The target is the Filamentation induced by cAMP protein Fic-like C-terminal domain-containing protein.

Target sequence: MIDEVTAVEGAPDVTDQVGTKQGLSKEQVDLLQTCVEEAPITRLMNVAGRSNRTKFRAAVLNPLLDSGLIEMTQPDSPRSPTQKYRLTALGKQILAKNKG

Starting nanobody, numbered sequentially along the chain: QVQLVESGGGLVQAGGSLRLSCAASGRTSSIKAMGWFRQAQGKEREFVATIIWSFGITYYTNSVKGRFTISRDDATNTVYLQMNSLKPEDTAIYYCAAMEKVSLETLGSPSGVAYWGQGTQVTVSS

All structures and binding outcomes here are computer predictions rather than measurements.

The first design makes W53L in the binder's CDR2, where Trp53 has no lasting contact with the target. No effect on affinity is predicted. The binder settles into a different pose, but leucine finds no partner either, suggesting that this side chain contributes little. The starting design remains the incumbent, the best so far.

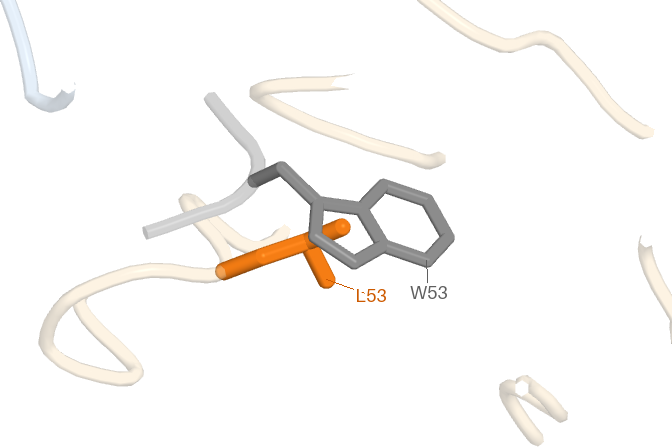
W53L, with no target residue near enough to draw; close-ups show old side chains in gray, new ones in orange and target residues in blue. Throughout, dashed lines are the polar contacts of just the one model drawn; a bond that most other predictions lack is treated as absent in the text.

Also in CDR2, F55L replaces a ring that lies against the target's Leu24, Gln28, Pro63, Leu64, Ser67 and Leu69. The substitution is expected to raise affinity, and this design becomes the incumbent. Leu55 touches only Ser67, so the contacts do not explain the gain. A smaller hydrophobic group may simply be easier to seat here.

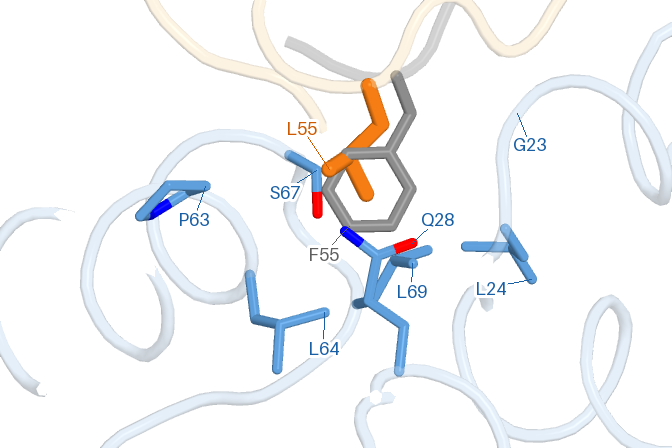
F55L beside the target's Leu24, Gln28, Pro63, Leu64, Ser67 and Leu69.

G108Y adds a ring in CDR3, where glycine grazes the target's Pro12. Were the binder to take it on, predicted binding would hardly change. Tyr108 rests on Pro12 and the binder's Val102 reaches the target's Gly68, yet the added contact brings no evident benefit. Glycine stays.

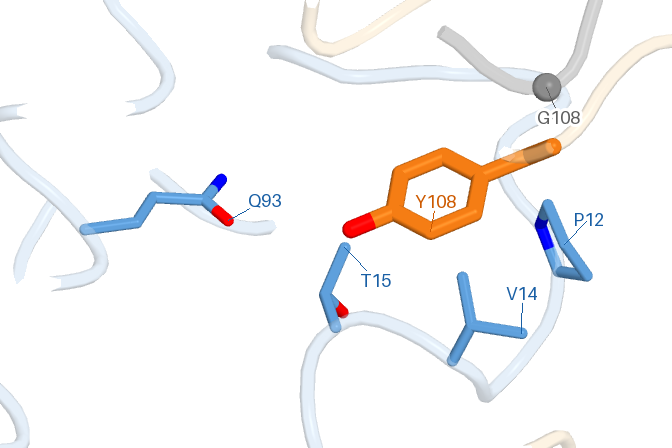
G108Y near the target's Pro12, Val14, Thr15 and Gln93.

I52M, S54D and L55I come together in CDR2. Ile52 and Leu55 touch the target's Ser67, while Ser54 hydrogen-bonds to the backbone of its Pro63. This variant's modelled engagement fades, so it is set aside. Met52 keeps Ser67 and Ile55 adds Pro63 and Leu69, but the pose moves and the binder's Lys65 loses its salt bridge to the target's Asp16. Asp54 gives up the hydrogen bond and sits near the target's Asp66. Repulsion between these acids is plausible, though no substitution is tested alone.

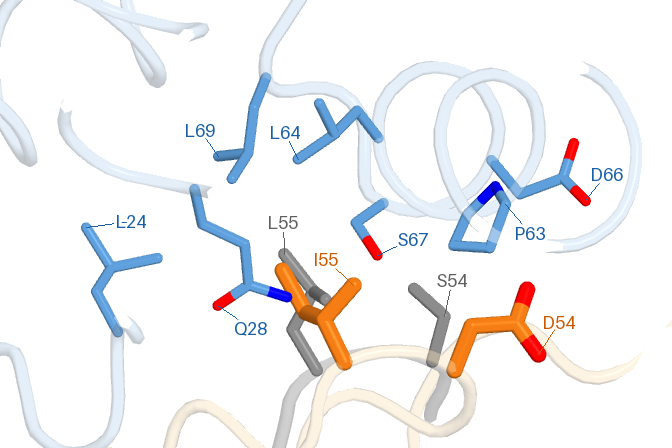
L55I and S54D with the target's Pro63, Asp66, Ser67 and Leu69.

The next design pairs S54A, at the serine bonded to Pro63, with Y59L, at a CDR2 tyrosine touching the target's Pro12, Val14, Gln17, Leu90 and Ile94. Given both, predicted binding rises, and both are carried forward. Ala54 still touches Pro63, so the hydrogen bond seems dispensable. Leu59 meets Pro12, Asp13 and Val14. The Lys65 salt bridge goes, but the binder's Ile57 reaches Leu69, Thr61 reaches Gly10, and Tyr60 forms a backbone hydrogen bond with Asp13. This closer fit of neighbouring residues may explain the pair's advantage.

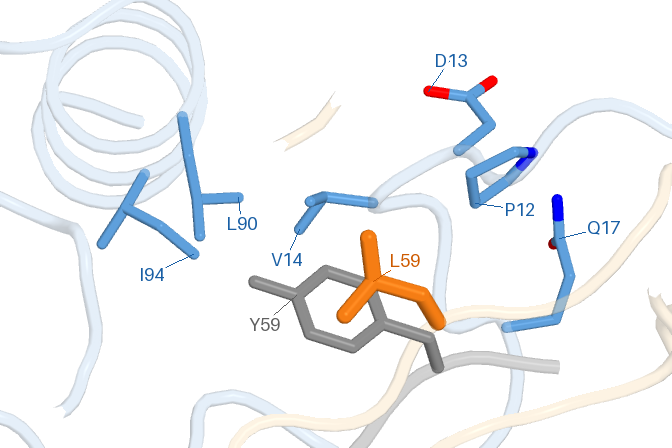
Y59L among the target's Pro12, Asp13, Val14, Gln17, Leu90 and Ile94.

G108T returns to the glycine that brushes Pro12. If you make this substitution, computed binding goes down, so the incumbent stands. Thr108 finds no steady partner. Despite some new contacts elsewhere, the binder's Leu59 leaves Pro12 and Asp13, and its Lys32 leaves Asp66. In this setting, threonine seems to unsettle other contacts without supplying its own.

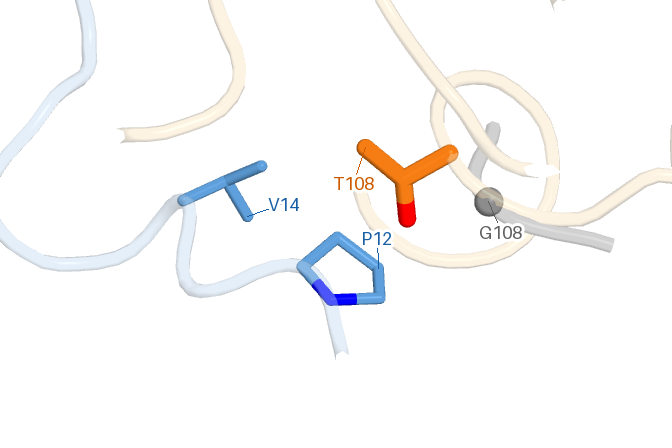
G108T beside the target's Pro12 and Val14.

K32R, G56N and L104V span the CDRs. Lys32 touches the target's Asp66, Gly56 skims Gln22, and Leu104 lies against Ala89, Leu90 and Gln93. The predicted effect on affinity is detrimental, and none is kept. In a shifted pose, Asn56 hydrogen-bonds to Gln22 and Val104 touches Pro12 and Ala89. Arg32 has no stable contact despite keeping the positive charge, and the binder's Thr61 loses Gly10. The losses may outweigh the new bond, but individual effects cannot be separated.

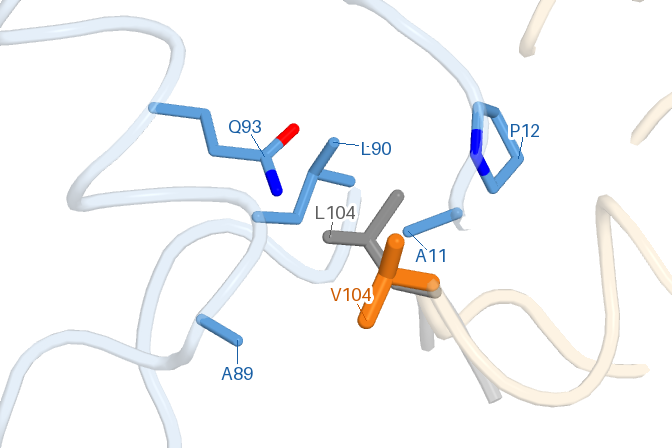
L104V near the target's Ala11, Pro12, Ala89, Leu90 and Gln93.

L59P and L107E replace the leucine on the target's Pro12, Asp13 and Val14 and a CDR3 leucine at the fringe of Pro12. Together they are expected to lower affinity sharply, and are dropped. No reliable complex emerges. Proline could distort the backbone at 59, while glutamate brings charge toward a nonpolar patch; either might be responsible.

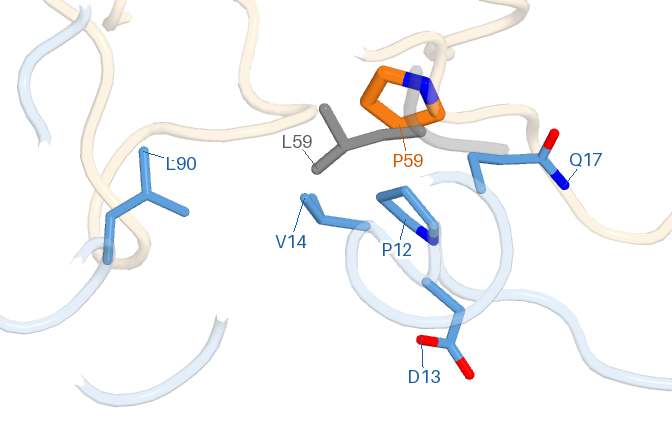
L59P with the target's Pro12, Asp13, Val14, Gln17 and Leu90.

L104V on its own shortens the side chain touching the target's Ala89, Leu90 and Gln93. Were the binder to adopt it, the predicted result would be essentially unchanged binding. Val104 trades Gln93 for Val8, and the binder's Leu107 moves onto Pro12 and Leu90, perhaps offsetting contacts lost by Leu59 and Thr61. The incumbent keeps leucine.

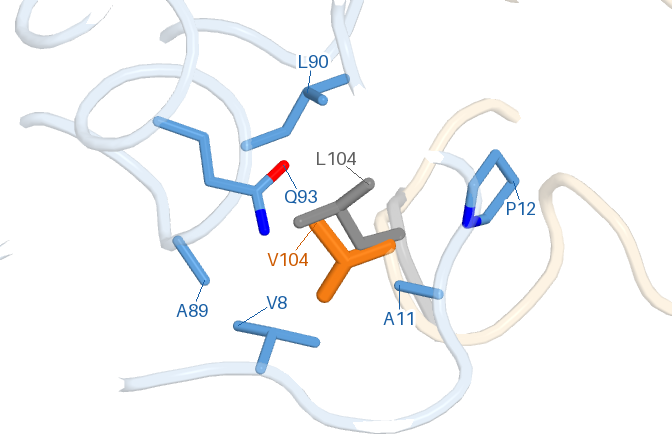
L104V beside the target's Val8, Ala89, Leu90 and Gln93.

V113Y alters a CDR3 valine with no regular target contact. The variant's predicted engagement intensifies, making it the incumbent. Tyr113 makes no steady contact either; the pose shifts, and the binder's Thr61 no longer rests against Gly10. The contacts leave the gain unexplained, though an effect on loop shape is possible.

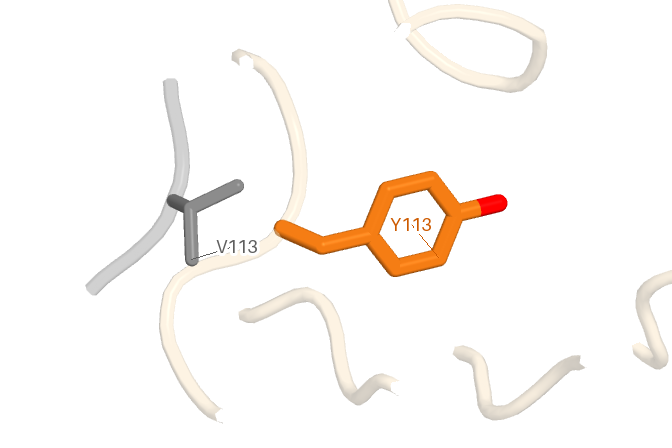
V113Y, with no target residue close enough to show.

V102S puts a hydroxyl in CDR3 where valine rests against the target's Ser67 and Gly68. With it, modelled binding drops steeply, and valine is retained. No trustworthy pose is found. Valine probably covers this turn of the target with a nonpolar surface that the smaller, water-loving serine cannot supply.

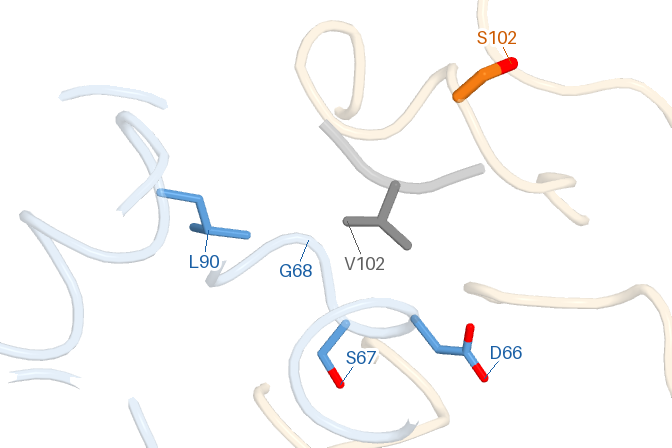
V102S laid onto the earlier design's pose, near the target's Asp66, Ser67, Gly68 and Leu90.

L104V is now tried in the Tyr113 incumbent, where Leu104 touches the target's Ala89 and Leu90. If you make it here, predicted binding goes down, so leucine stays. Val104 holds only Leu90, without the compensating contacts seen earlier. Whether the shorter side chain suffices apparently depends on the surrounding pose.

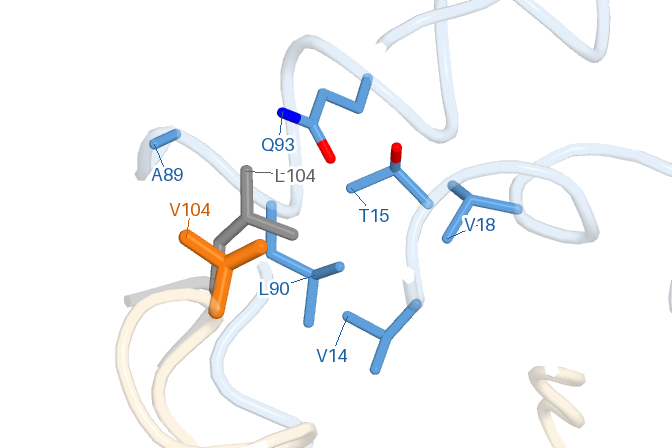
L104V with the target's Val14, Ala89, Leu90 and Gln93.

M99A trims a CDR3 methionine that has no consistent target contact. The expected effect on affinity is detrimental, and the incumbent holds. Ala99 is no more engaged. The binder's Leu55 gains a backbone hydrogen bond to Ser67, but Lys32 loses Asp66 and Ala54 loses Pro63. Methionine may support the binding loops from within.

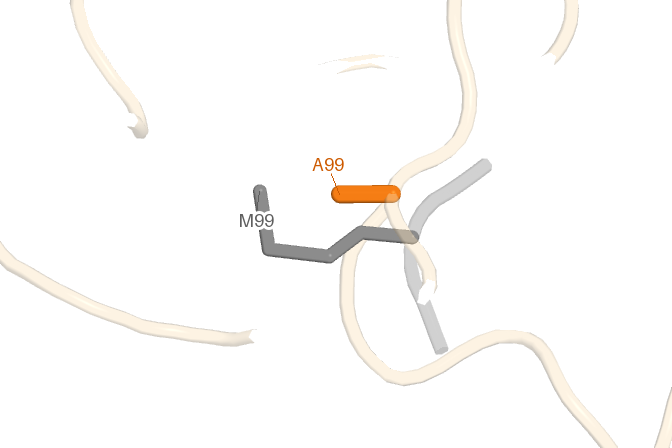
M99A, with no target residue within drawing range.

T58I, L59F and G108T arrive together. Thr58 in CDR2 grazes the target's Gly19, Leu59 now touches Val14 and Val18, and Gly108 brushes Val14. The combination is expected to raise affinity and becomes the incumbent. Ile58 only skims Gln17 and Gln22, but Phe59 spans Pro12, Val14 and Leu90, Thr108 meets Pro12, and the binder's Lys65 regains Asp16. Better coverage of this hydrophobic patch is a likely reason, though the credit is shared. Threonine at 108, unfavorable earlier, is accommodated in this company.

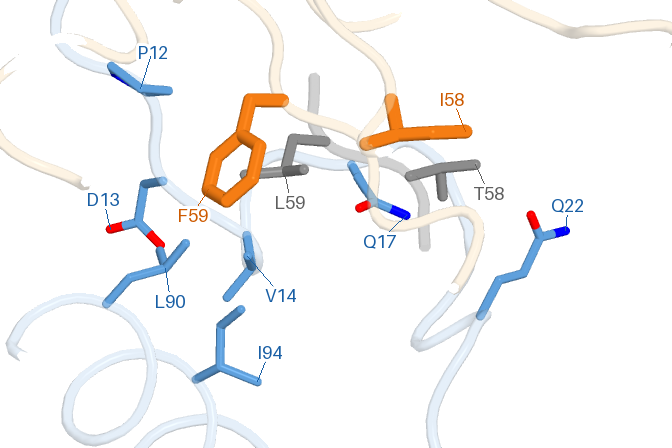
L59F and T58I near the target's Pro12, Val14, Gln17, Gln22 and Leu90.

L55F, I57A and T108G change the residues touching the target's Pro63 and Ser67, its Leu69, and its Pro12, respectively. Were the binder to take them on, the predicted result would be a large loss of binding, so none is adopted. No credible pose remains. Phe55 and Gly108 both appeared in earlier docked designs, which casts suspicion on removing the bulk of Ile57 without proving it responsible.

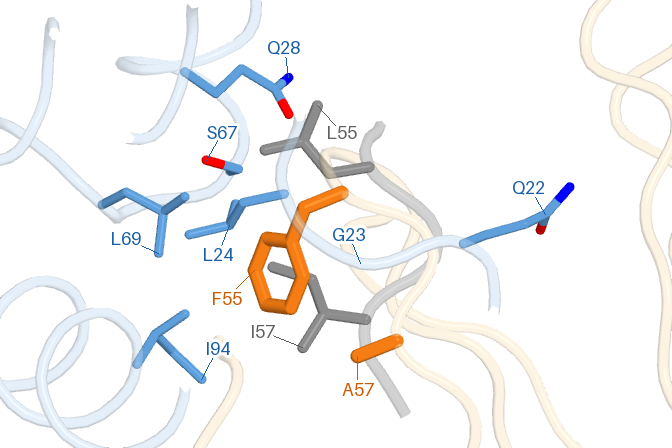
L55F and I57A with the target's Leu24, Ser67, Leu69 and Ile94.

W53L is tested in the present incumbent, whose Trp53 still has no firm target contact. The variant's modelled engagement remains about steady, and tryptophan stays. The pose moves and the binder's Leu104 picks up the target's Val8, but Leu53 remains unengaged, again suggesting a tolerant position.

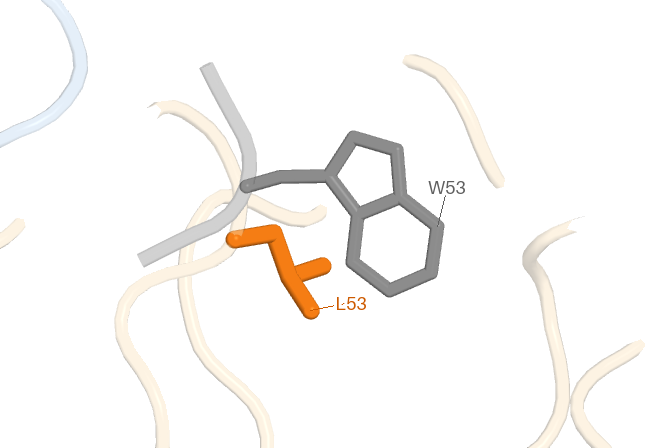
W53L, with no target residue near enough to appear.

I57N exchanges the CDR2 isoleucine on the target's Leu69 for an amide of similar size. Given this substitution, predicted binding falls drastically, and isoleucine is kept. The model cannot place the binder with confidence. Pressing an amide against leucine would strip away its water without offering hydrogen bonds in return, a likely cost here.

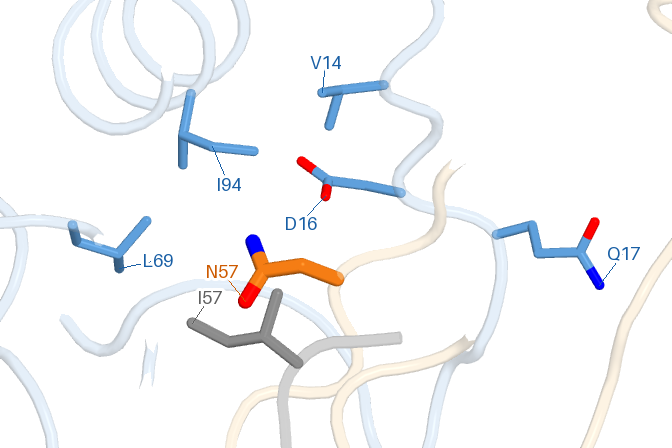
I57N among the target's Val14, Asp16, Gln17, Leu69 and Ile94.

K32Q removes the charge from the CDR1 lysine touching the target's Asp66. If you make it, computed binding goes down sharply, so lysine stays. No dependable complex forms. These residues made a salt bridge in the starting design, and their attraction probably still matters. Since arginine lost the contact in an earlier combination, shape may count along with charge.

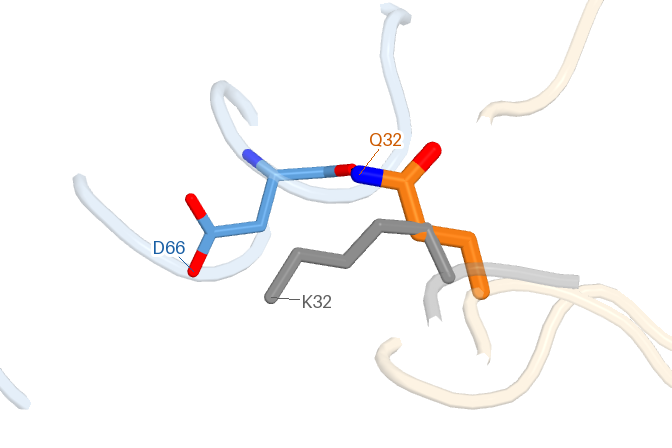
K32Q beside the target's Asp66.

I57W places a large aromatic group where isoleucine meets the target's Leu69. The predicted effect on affinity is strongly detrimental, and the incumbent is unchanged. The binder has no convincing pose. Tryptophan is hydrophobic but probably too bulky; together with asparagine, it suggests that this site selects for both size and nonpolar character.

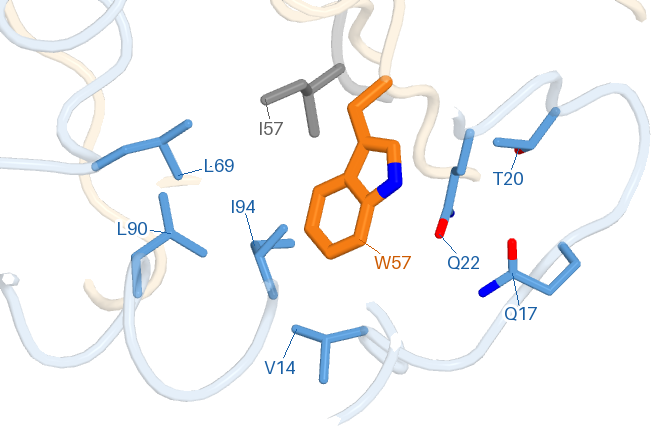
I57W with the target's Val14, Gln17, Leu69, Leu90 and Ile94.

The best design overall carries S54A, F55L, T58I, Y59F, G108T and V113Y. It has a confidently modelled interface and is predicted to bind far better than the start.

Final sequence: QVQLVESGGGLVQAGGSLRLSCAASGRTSSIKAMGWFRQAQGKEREFVATIIWALGIIFYTNSVKGRFTISRDDATNTVYLQMNSLKPEDTAIYYCAAMEKVSLETLTSPSGYAYWGQGTQVTVSS

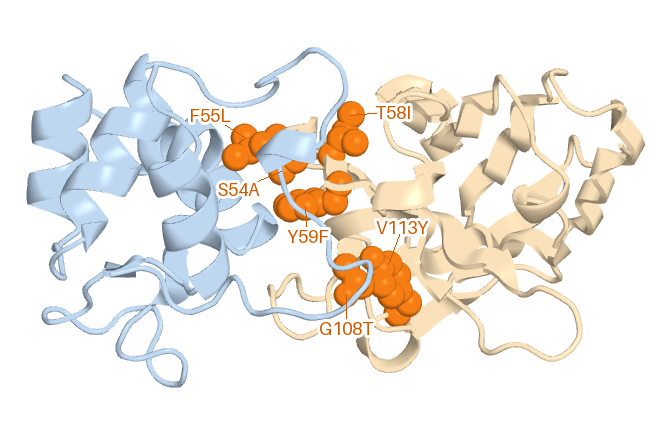
The final complex, with the target in pale blue, the binder in pale orange and side chains that differ from the start as orange spheres.

The predictions favor well-fitted, mostly nonpolar side chains across this target. On the binder, that means isoleucine at 57 against the target's Leu69, valine at 102 against Ser67 and Gly68, leucine at 104 against Ala89 and Leu90, and leucine rather than phenylalanine at 55 beside Pro63 and Ser67. Phe59, introduced with Ile58 and Thr108, covers the patch of Pro12, Val14 and Leu90.

The target's acidic residues are met by lysines, with Lys32 strongly favored beside Asp66 and Lys65 pairing with Asp16. Met99 and Tyr113 are preferred despite lacking steady contacts, whereas position 53 accepts tryptophan or leucine.

The predictions argue against polar replacements at 57 and 102, excess bulk at 57 and glutamine at 32. With less certainty, since they come only in combinations, they also disfavor acids at 54 or 107 and proline at 59. At 104 and 108, the predicted value of a substitution depends on the rest of the binder, so it is worth retesting whenever the pose changes.